Side-chain replacements in a nanobody designed against a SnoaL-like domain-containing protein

The target was a SnoaL-like domain-containing protein: MTELRKTVEEFWAAAEARDWEAFAGTLAEDVAYEAPLSRERVRGREAYVRFNREFPGDWHVRVERIVAEDGQAVSWIRFTLGDEVNVGISFFTGDGSGRITAVTDFWPDPYEPPANRAHLTERF

The starting binder was a 116-residue nanobody: EVQLVESGGGLVQPGRSLTLSCAASGFPVSKNLMGWYRQAPGKQRELVAAISSKTTFYADSVKGRFTISRDNAKNSIYLQMNSLRPEDTALYYCAAIRRFRPPDYWGQGTQVTVSS

Folding the sequences together gives this model.
Amino acid sequence: MTELRKTVEEFWAAAEARDWEAFAGTLAEDVAYEAPLSRERVRGREAYVRFNREFPGDWHVRVERIVAEDGQAVSWIRFTLGDEVNVGISFFTGDGSGRITAVTDFWPDPYEPPANRAHLTERF
Amino acid sequence: EVQLVESGGGLVQPGRSLTLSCAASGFPVSKNLMGWYRQAPGKQRELVAAISSKTTFYADSVKGRFTISRDNAKNSIYLQMNSLRPEDTALYYCAAIRRFRPPDYWGQGTQVTVSS
């Protein structure tokens, strides 16, 4: 088990618990957050904690899977807020101490499959 | 069909109060994080206040002066705006808030103008 896998588990557990001190503890001081699909960036631990803390509502995250190897990890999570249900895919880079130095975030939109292949699939 | 209809805006003097209303149809406000946004001329639309079944949120610029509320039976949300200032002048919109994408629907908004 890599140090980064444990850190990513703590990261998501802290977010779900709204434990912003524990959340900050998973991050390097100069952590960088990027969301390529919206082209947003947040620089620094304090700003990134604020970015998450200030989003309102009774949202929840549940970890579906984490894949990790030395210095890198990817999480698949289920996010909910009211009727909104999303899949989150987050890429993490860690330092040698296991703190997160970079987060690259993807939140793809749900969509209905094209009608022309409905006979080839089942819905879930 | 989803509709959001804002009302209650107007021209008022600084220090006065207004109550904005938003009637929603086509979806239940009770199951969503609902919010009020505002857009001043030349600025981006910003979230002012939000409400869900368990939480409320206020932007720092309005905290202590504005109160968001919800009436599930009328499928509506409200914004009580007290101690209005010229910088509160904006077109006010309601929406169902999404964390990772913009709201799917917007109404036409209701104008609030705070001027001497």

The site combined a target loop carrying F55, P56, G57 and D58 with the stretch from F79 to N86, bordered by helical N52 and by W107 and D109. At the start, binder L33 in CDR1 lay against target P56, G57 and L81, while CDR2 met P56 and D58. Binder residues 97 to 101 in CDR3 reached the target's aromatic F55, F79 and W107 and acidic E84 and D109. Numbering is sequential along each chain, not by an antibody scheme. All structures and binding effects described here were computed rather than measured.

The first mutant, binder F100H, scored about level with the start. Histidine kept the ring contacts with target F79 and W107 and added a backbone hydrogen bond to E84, to no clear advantage. The starting design remained the current lead.

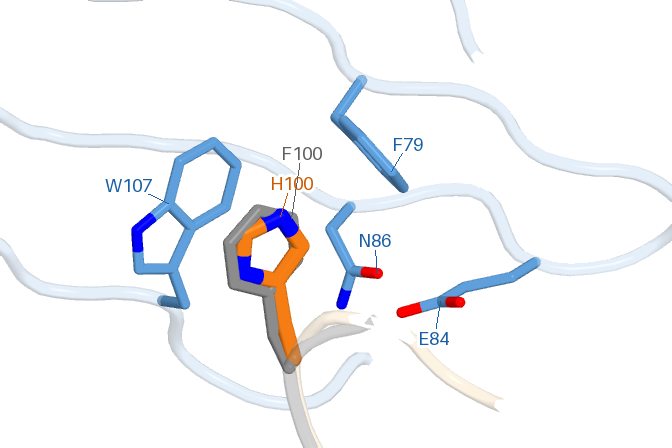
F100H beside target F79, E84 and W107, with the old side chain gray, the new one orange and target residues blue. Each close-up shows one of several predicted models, with close polar atoms joined by dashes; the text goes by what most predictions agree on, which may be fewer bonds.

I97V in CDR3 improved predicted binding and became the current lead. Valine still touched target F55, and binder N32 gained a hydrogen bond to the backbone of target D83. Removing one carbon may have let the neighbouring loops settle more comfortably.

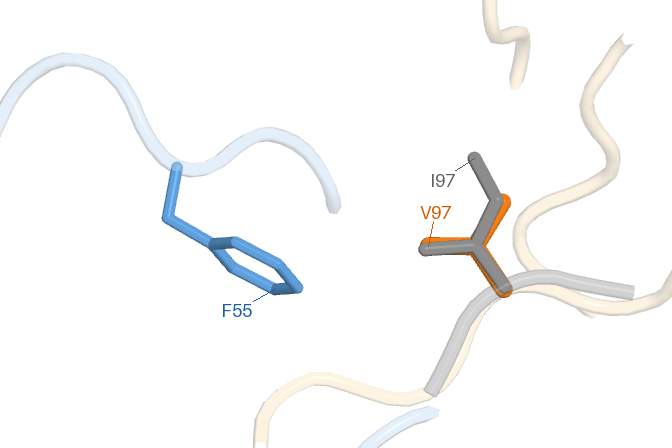
I97V beside target F55.

K54H in CDR2 left predicted affinity essentially unchanged and was not kept. Histidine rested against target D58 as lysine had. Binder T55 and F100 picked up contacts with target G57 and N86 respectively, while binder L33 lost touch with target F55.

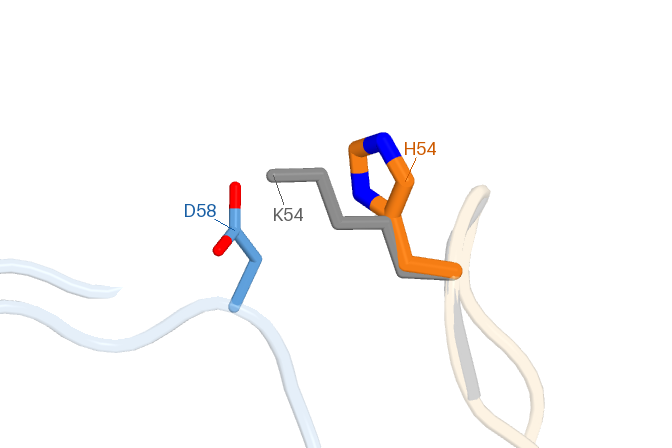
K54H next to target D58.

N32K+R98G scored below the current lead. Lysine exchanged the asparagine's hydrogen bonds to target D83 for a salt bridge, and glycine gave up most of the arginine's contact with target E84. Binder R99 also lost its backbone hydrogen bond to E84. Either replacement could have been responsible.

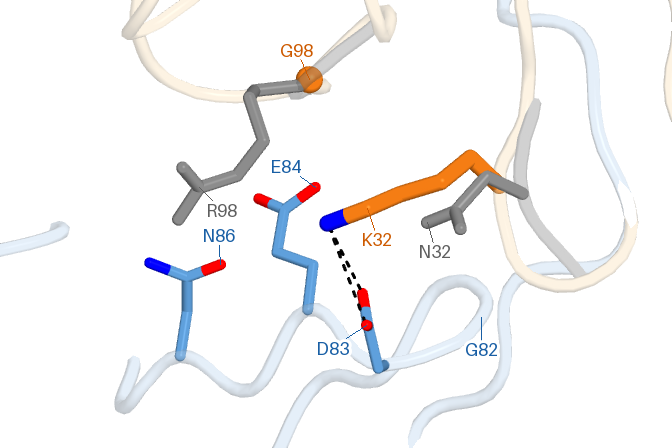
N32K+R98G with target G82, D83, E84 and N86.

L33Q was a far poorer predicted binder. Glutamine still reached target G57 and L81 and hydrogen-bonded to the D58 backbone, but it lost F55 and P56. Binder N32 and T55 lost their hydrogen bonds to the target too. A polar amide was probably a poor substitute for leucine on this largely nonpolar patch.

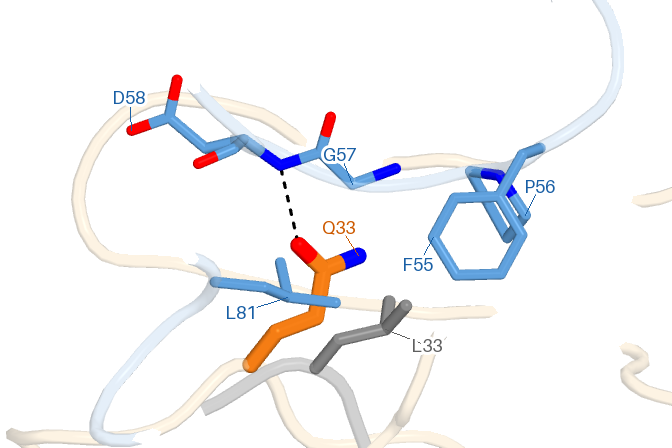
L33Q among target F55, P56, G57, D58 and L81.

With R99V, predicted affinity was lower. Valine preserved the contacts with target F55 and F79, but the hydrogen bond to target N52 and the backbone bond to E84 disappeared, as did the bonds from binder N32 to target D83. Arginine seemed to suit this spot because it offers both a hydrocarbon stem for the rings and a far-reaching polar tip.

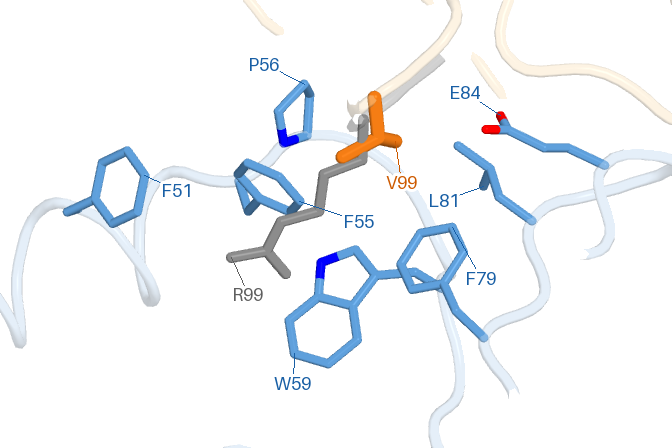
R99V with target F55, F79, E84 and their neighbours.

L33D+F100I scored far below the current lead. The complex could not be modelled reliably, leaving no new contacts to inspect. A charge where leucine had met target F55, P56 and L81 was a plausible cause, but the binder had also lost the ring facing target F79 and W107.

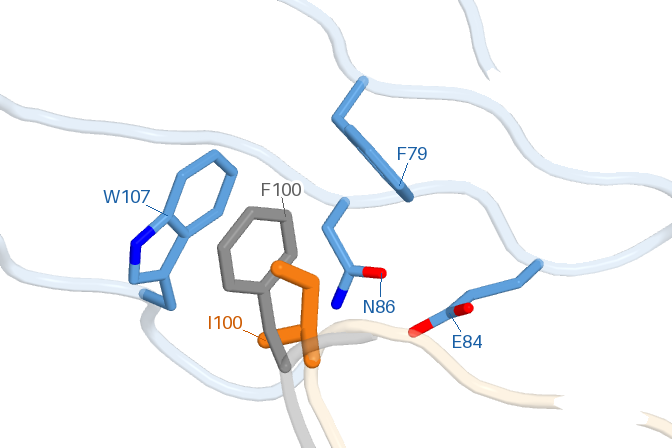
The F100I replacement near target F79 and W107.

S52Q+T55S in CDR2 gave a better predicted binder, and both replacements joined I97V in the current lead. Binder S52 had only grazed target G57 and D58, whereas the longer glutamine lay against both and hydrogen-bonded to the D58 backbone. Binder S55 kept threonine's bond to the target G57 backbone and nestled against that residue, while binder K54 lost contact with D58. Glutamine's reach was an attractive explanation, although neither replacement was tested alone.

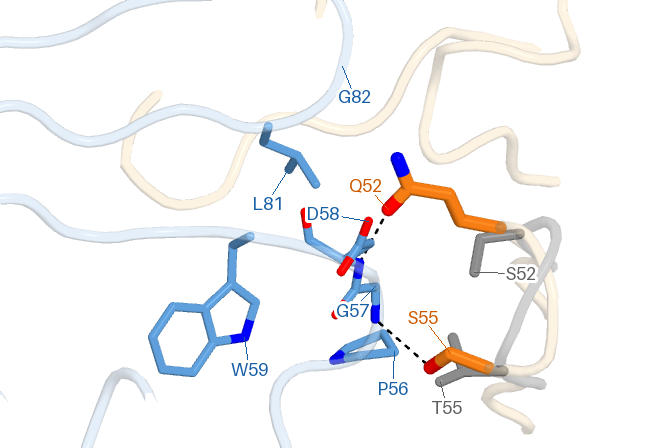
S52Q+T55S along target P56, G57, D58 and W59.

L33D+F100G severely impaired predicted binding, and no dependable placement on the target emerged. Aspartate again put a charge at a hydrophobic contact, and glycine removed the side chain that had met target F79 and W107. Their effects could not be separated.

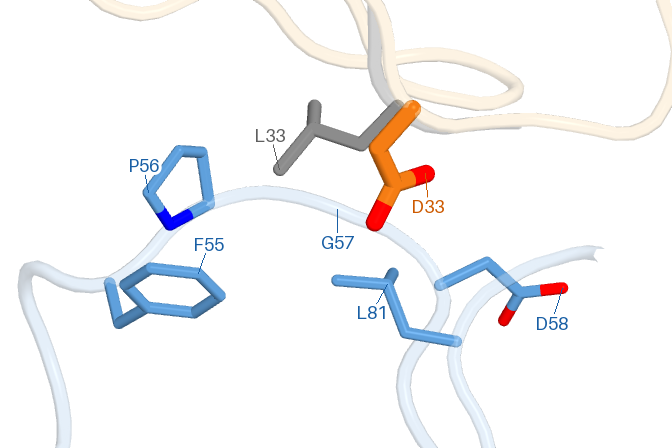
L33D, overlaid on the earlier design's pose, with target F55, P56, G57, D58 and L81.

Predicted affinity was lower for N32H+F100V. Histidine only brushed target D83, where asparagine had bonded to both backbone and side chain. Valine kept target W107 but traded F79 for N86, and binder L33 slipped off target F55. Both the polar and the aromatic losses may have contributed.

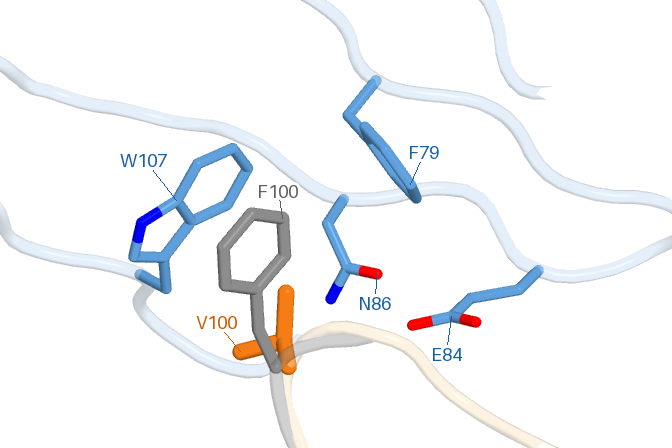
The F100V replacement among target F79, E84, N86 and W107.

V97I+R98G scored far below the current lead, with no trustworthy model of the complex. It restored the bulkier residue beside target F55 and removed an arginine that had formed a salt bridge with target E84. Glycine may also have loosened CDR3, though R98G was never examined by itself.

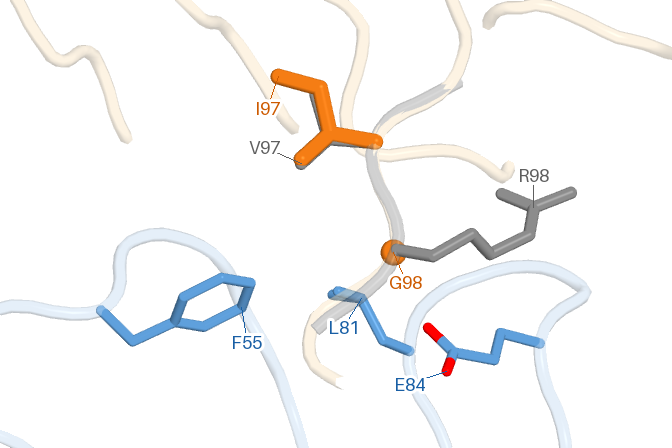
V97I+R98G with target F55, L81 and E84.

L33G alone made a much poorer predicted binder, one that could not be positioned with confidence. Removing the side chain that spanned target F55, P56, G57 and L81 was thus damaging even without introducing a charge, which suggested that the patch needed filling.

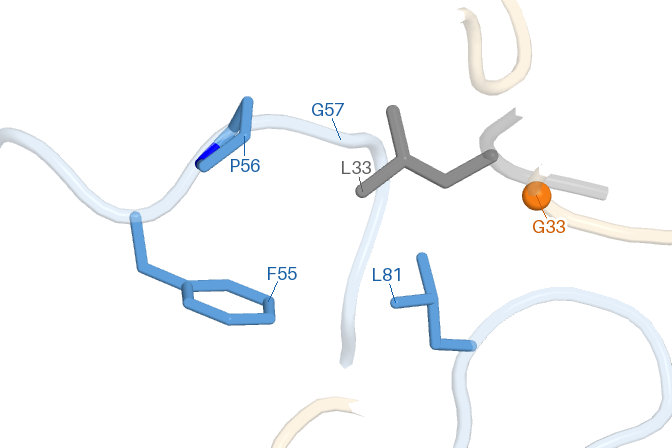
L33G facing target F55, P56, G57 and L81.

F100H, now in a binder carrying I97V+S52Q+T55S, scored above the current lead and was carried forward. As before, histidine stayed against target F79 and W107 and gained a backbone hydrogen bond to E84. Binder R98 and R101 lost their salt bridges to target E84 and D109. The contacts did not explain why a previously neutral replacement helped in this background.

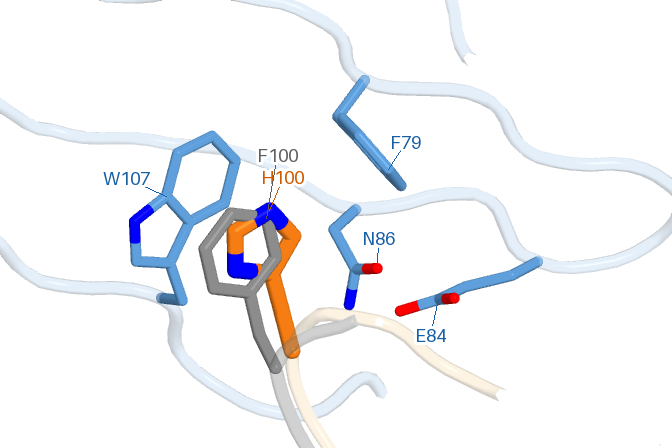
F100H with target F79, E84, N86 and W107.

L33I lowered predicted affinity sharply. Isoleucine retained target G57 and L81 but lost F55 and P56, just as glutamine had. Since it matches leucine in size and branches closer to the backbone, shape appeared to matter here as well as hydrophobicity.

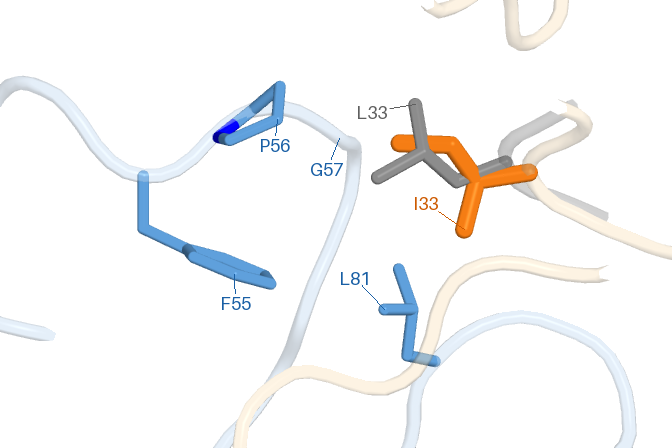
L33I beside target F55, P56, G57 and L81.

Q52N+R99L was a far poorer predicted binder, and it sat differently on the target. The shorter asparagine left target G57 and D58 and only skimmed L81 and G82. Leucine contacted target F55, F79 and L81 but lacked arginine's hydrogen bonds to target N52 and E84. Binder N32 came away from target D83, and new contacts from binder H100 and R101 evidently did not compensate.

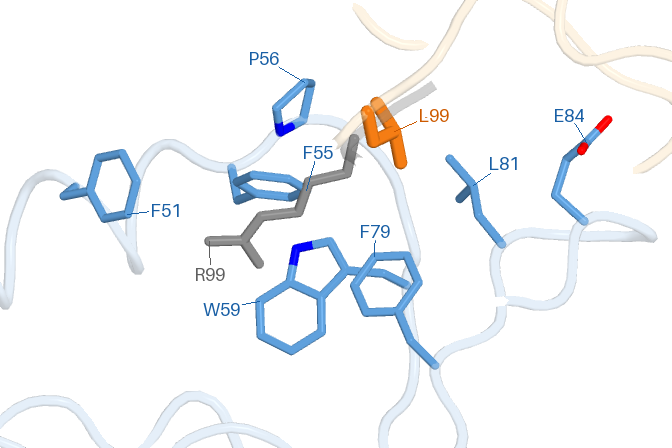
The R99L replacement near target F55, F79, L81 and E84.

S55A made little difference to predicted binding, so serine stayed. In the current lead, binder S55 had only a marginal contact with target G57, and alanine made no lasting contact at all. Binder Q52 also lost its packing against G57, apparently at little cost.

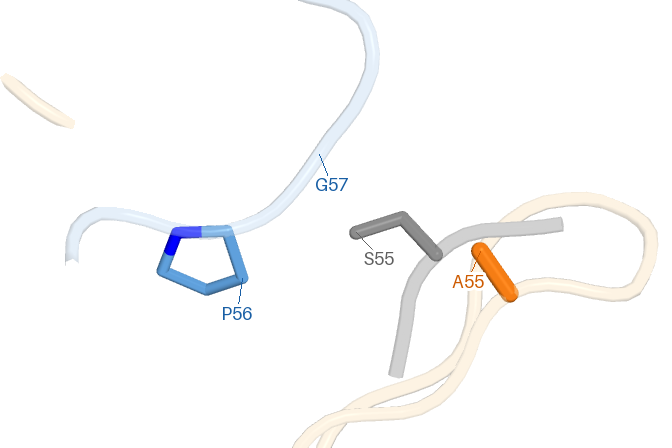
S55A near target P56 and G57.

V97A greatly impaired predicted binding and yielded no reliable bound arrangement. Valine had only lightly touched target F55, L81 and E84, so direct contacts hardly explained the size of the effect. With isoleucine also scoring below it, valine may have been the size that best supported the binder's loops.

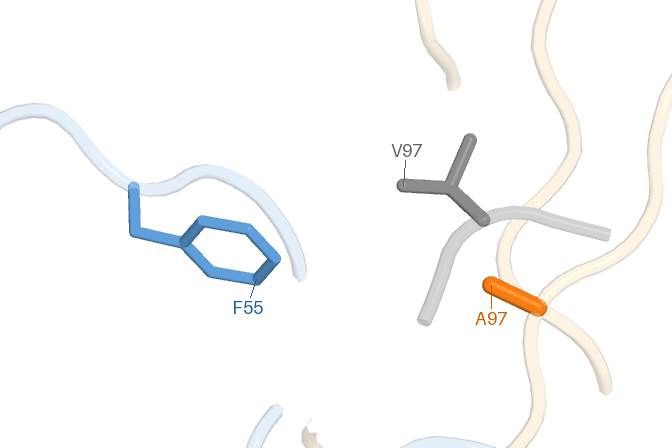
V97A, overlaid on the earlier design's pose, beside target F55.

The best design carried S52Q+T55S+I97V+F100H and scored far above the start, with moderate confidence in its modelled interface: EVQLVESGGGLVQPGRSLTLSCAASGFPVSKNLMGWYRQAPGKQRELVAAIQSKSTFYADSVKGRFTISRDNAKNSIYLQMNSLRPEDTALYYCAAVRRHRPPDYWGQGTQVTVSS

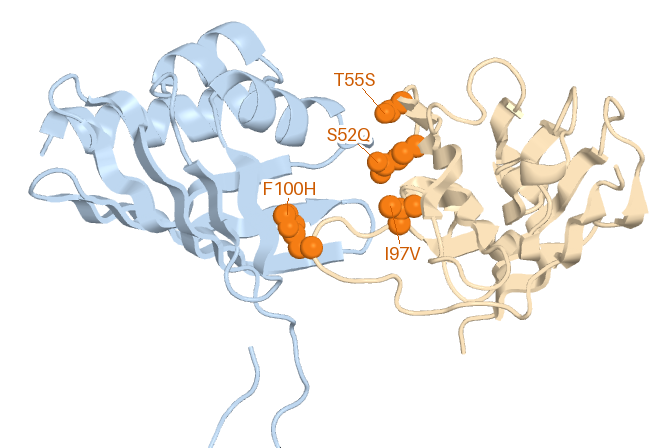
The whole complex, with the target pale blue, the binder pale orange and the side chains of S52Q+T55S+I97V+F100H as orange spheres.

Taken together, the predictions favored a binder with leucine at 33 to cover target F55, P56, G57 and L81, and valine at 97 beside F55. They favored arginine at 99, lying along target F55 and F79 while bonding to N52 and E84, and a ring at 100 against F79 and W107, with histidine preferred in the later background. Around this core, the preferred designs had asparagine at 32 bonding to target D83, glutamine at 52 reaching the D58 backbone and arginine at 98 beside E84, although that evidence came from paired replacements. Binder positions 54 and 55 tolerated the changes tried. The predictions argued against polar, charged, missing or differently branched side chains at 33, alanine at 97, and purely hydrophobic side chains at 99.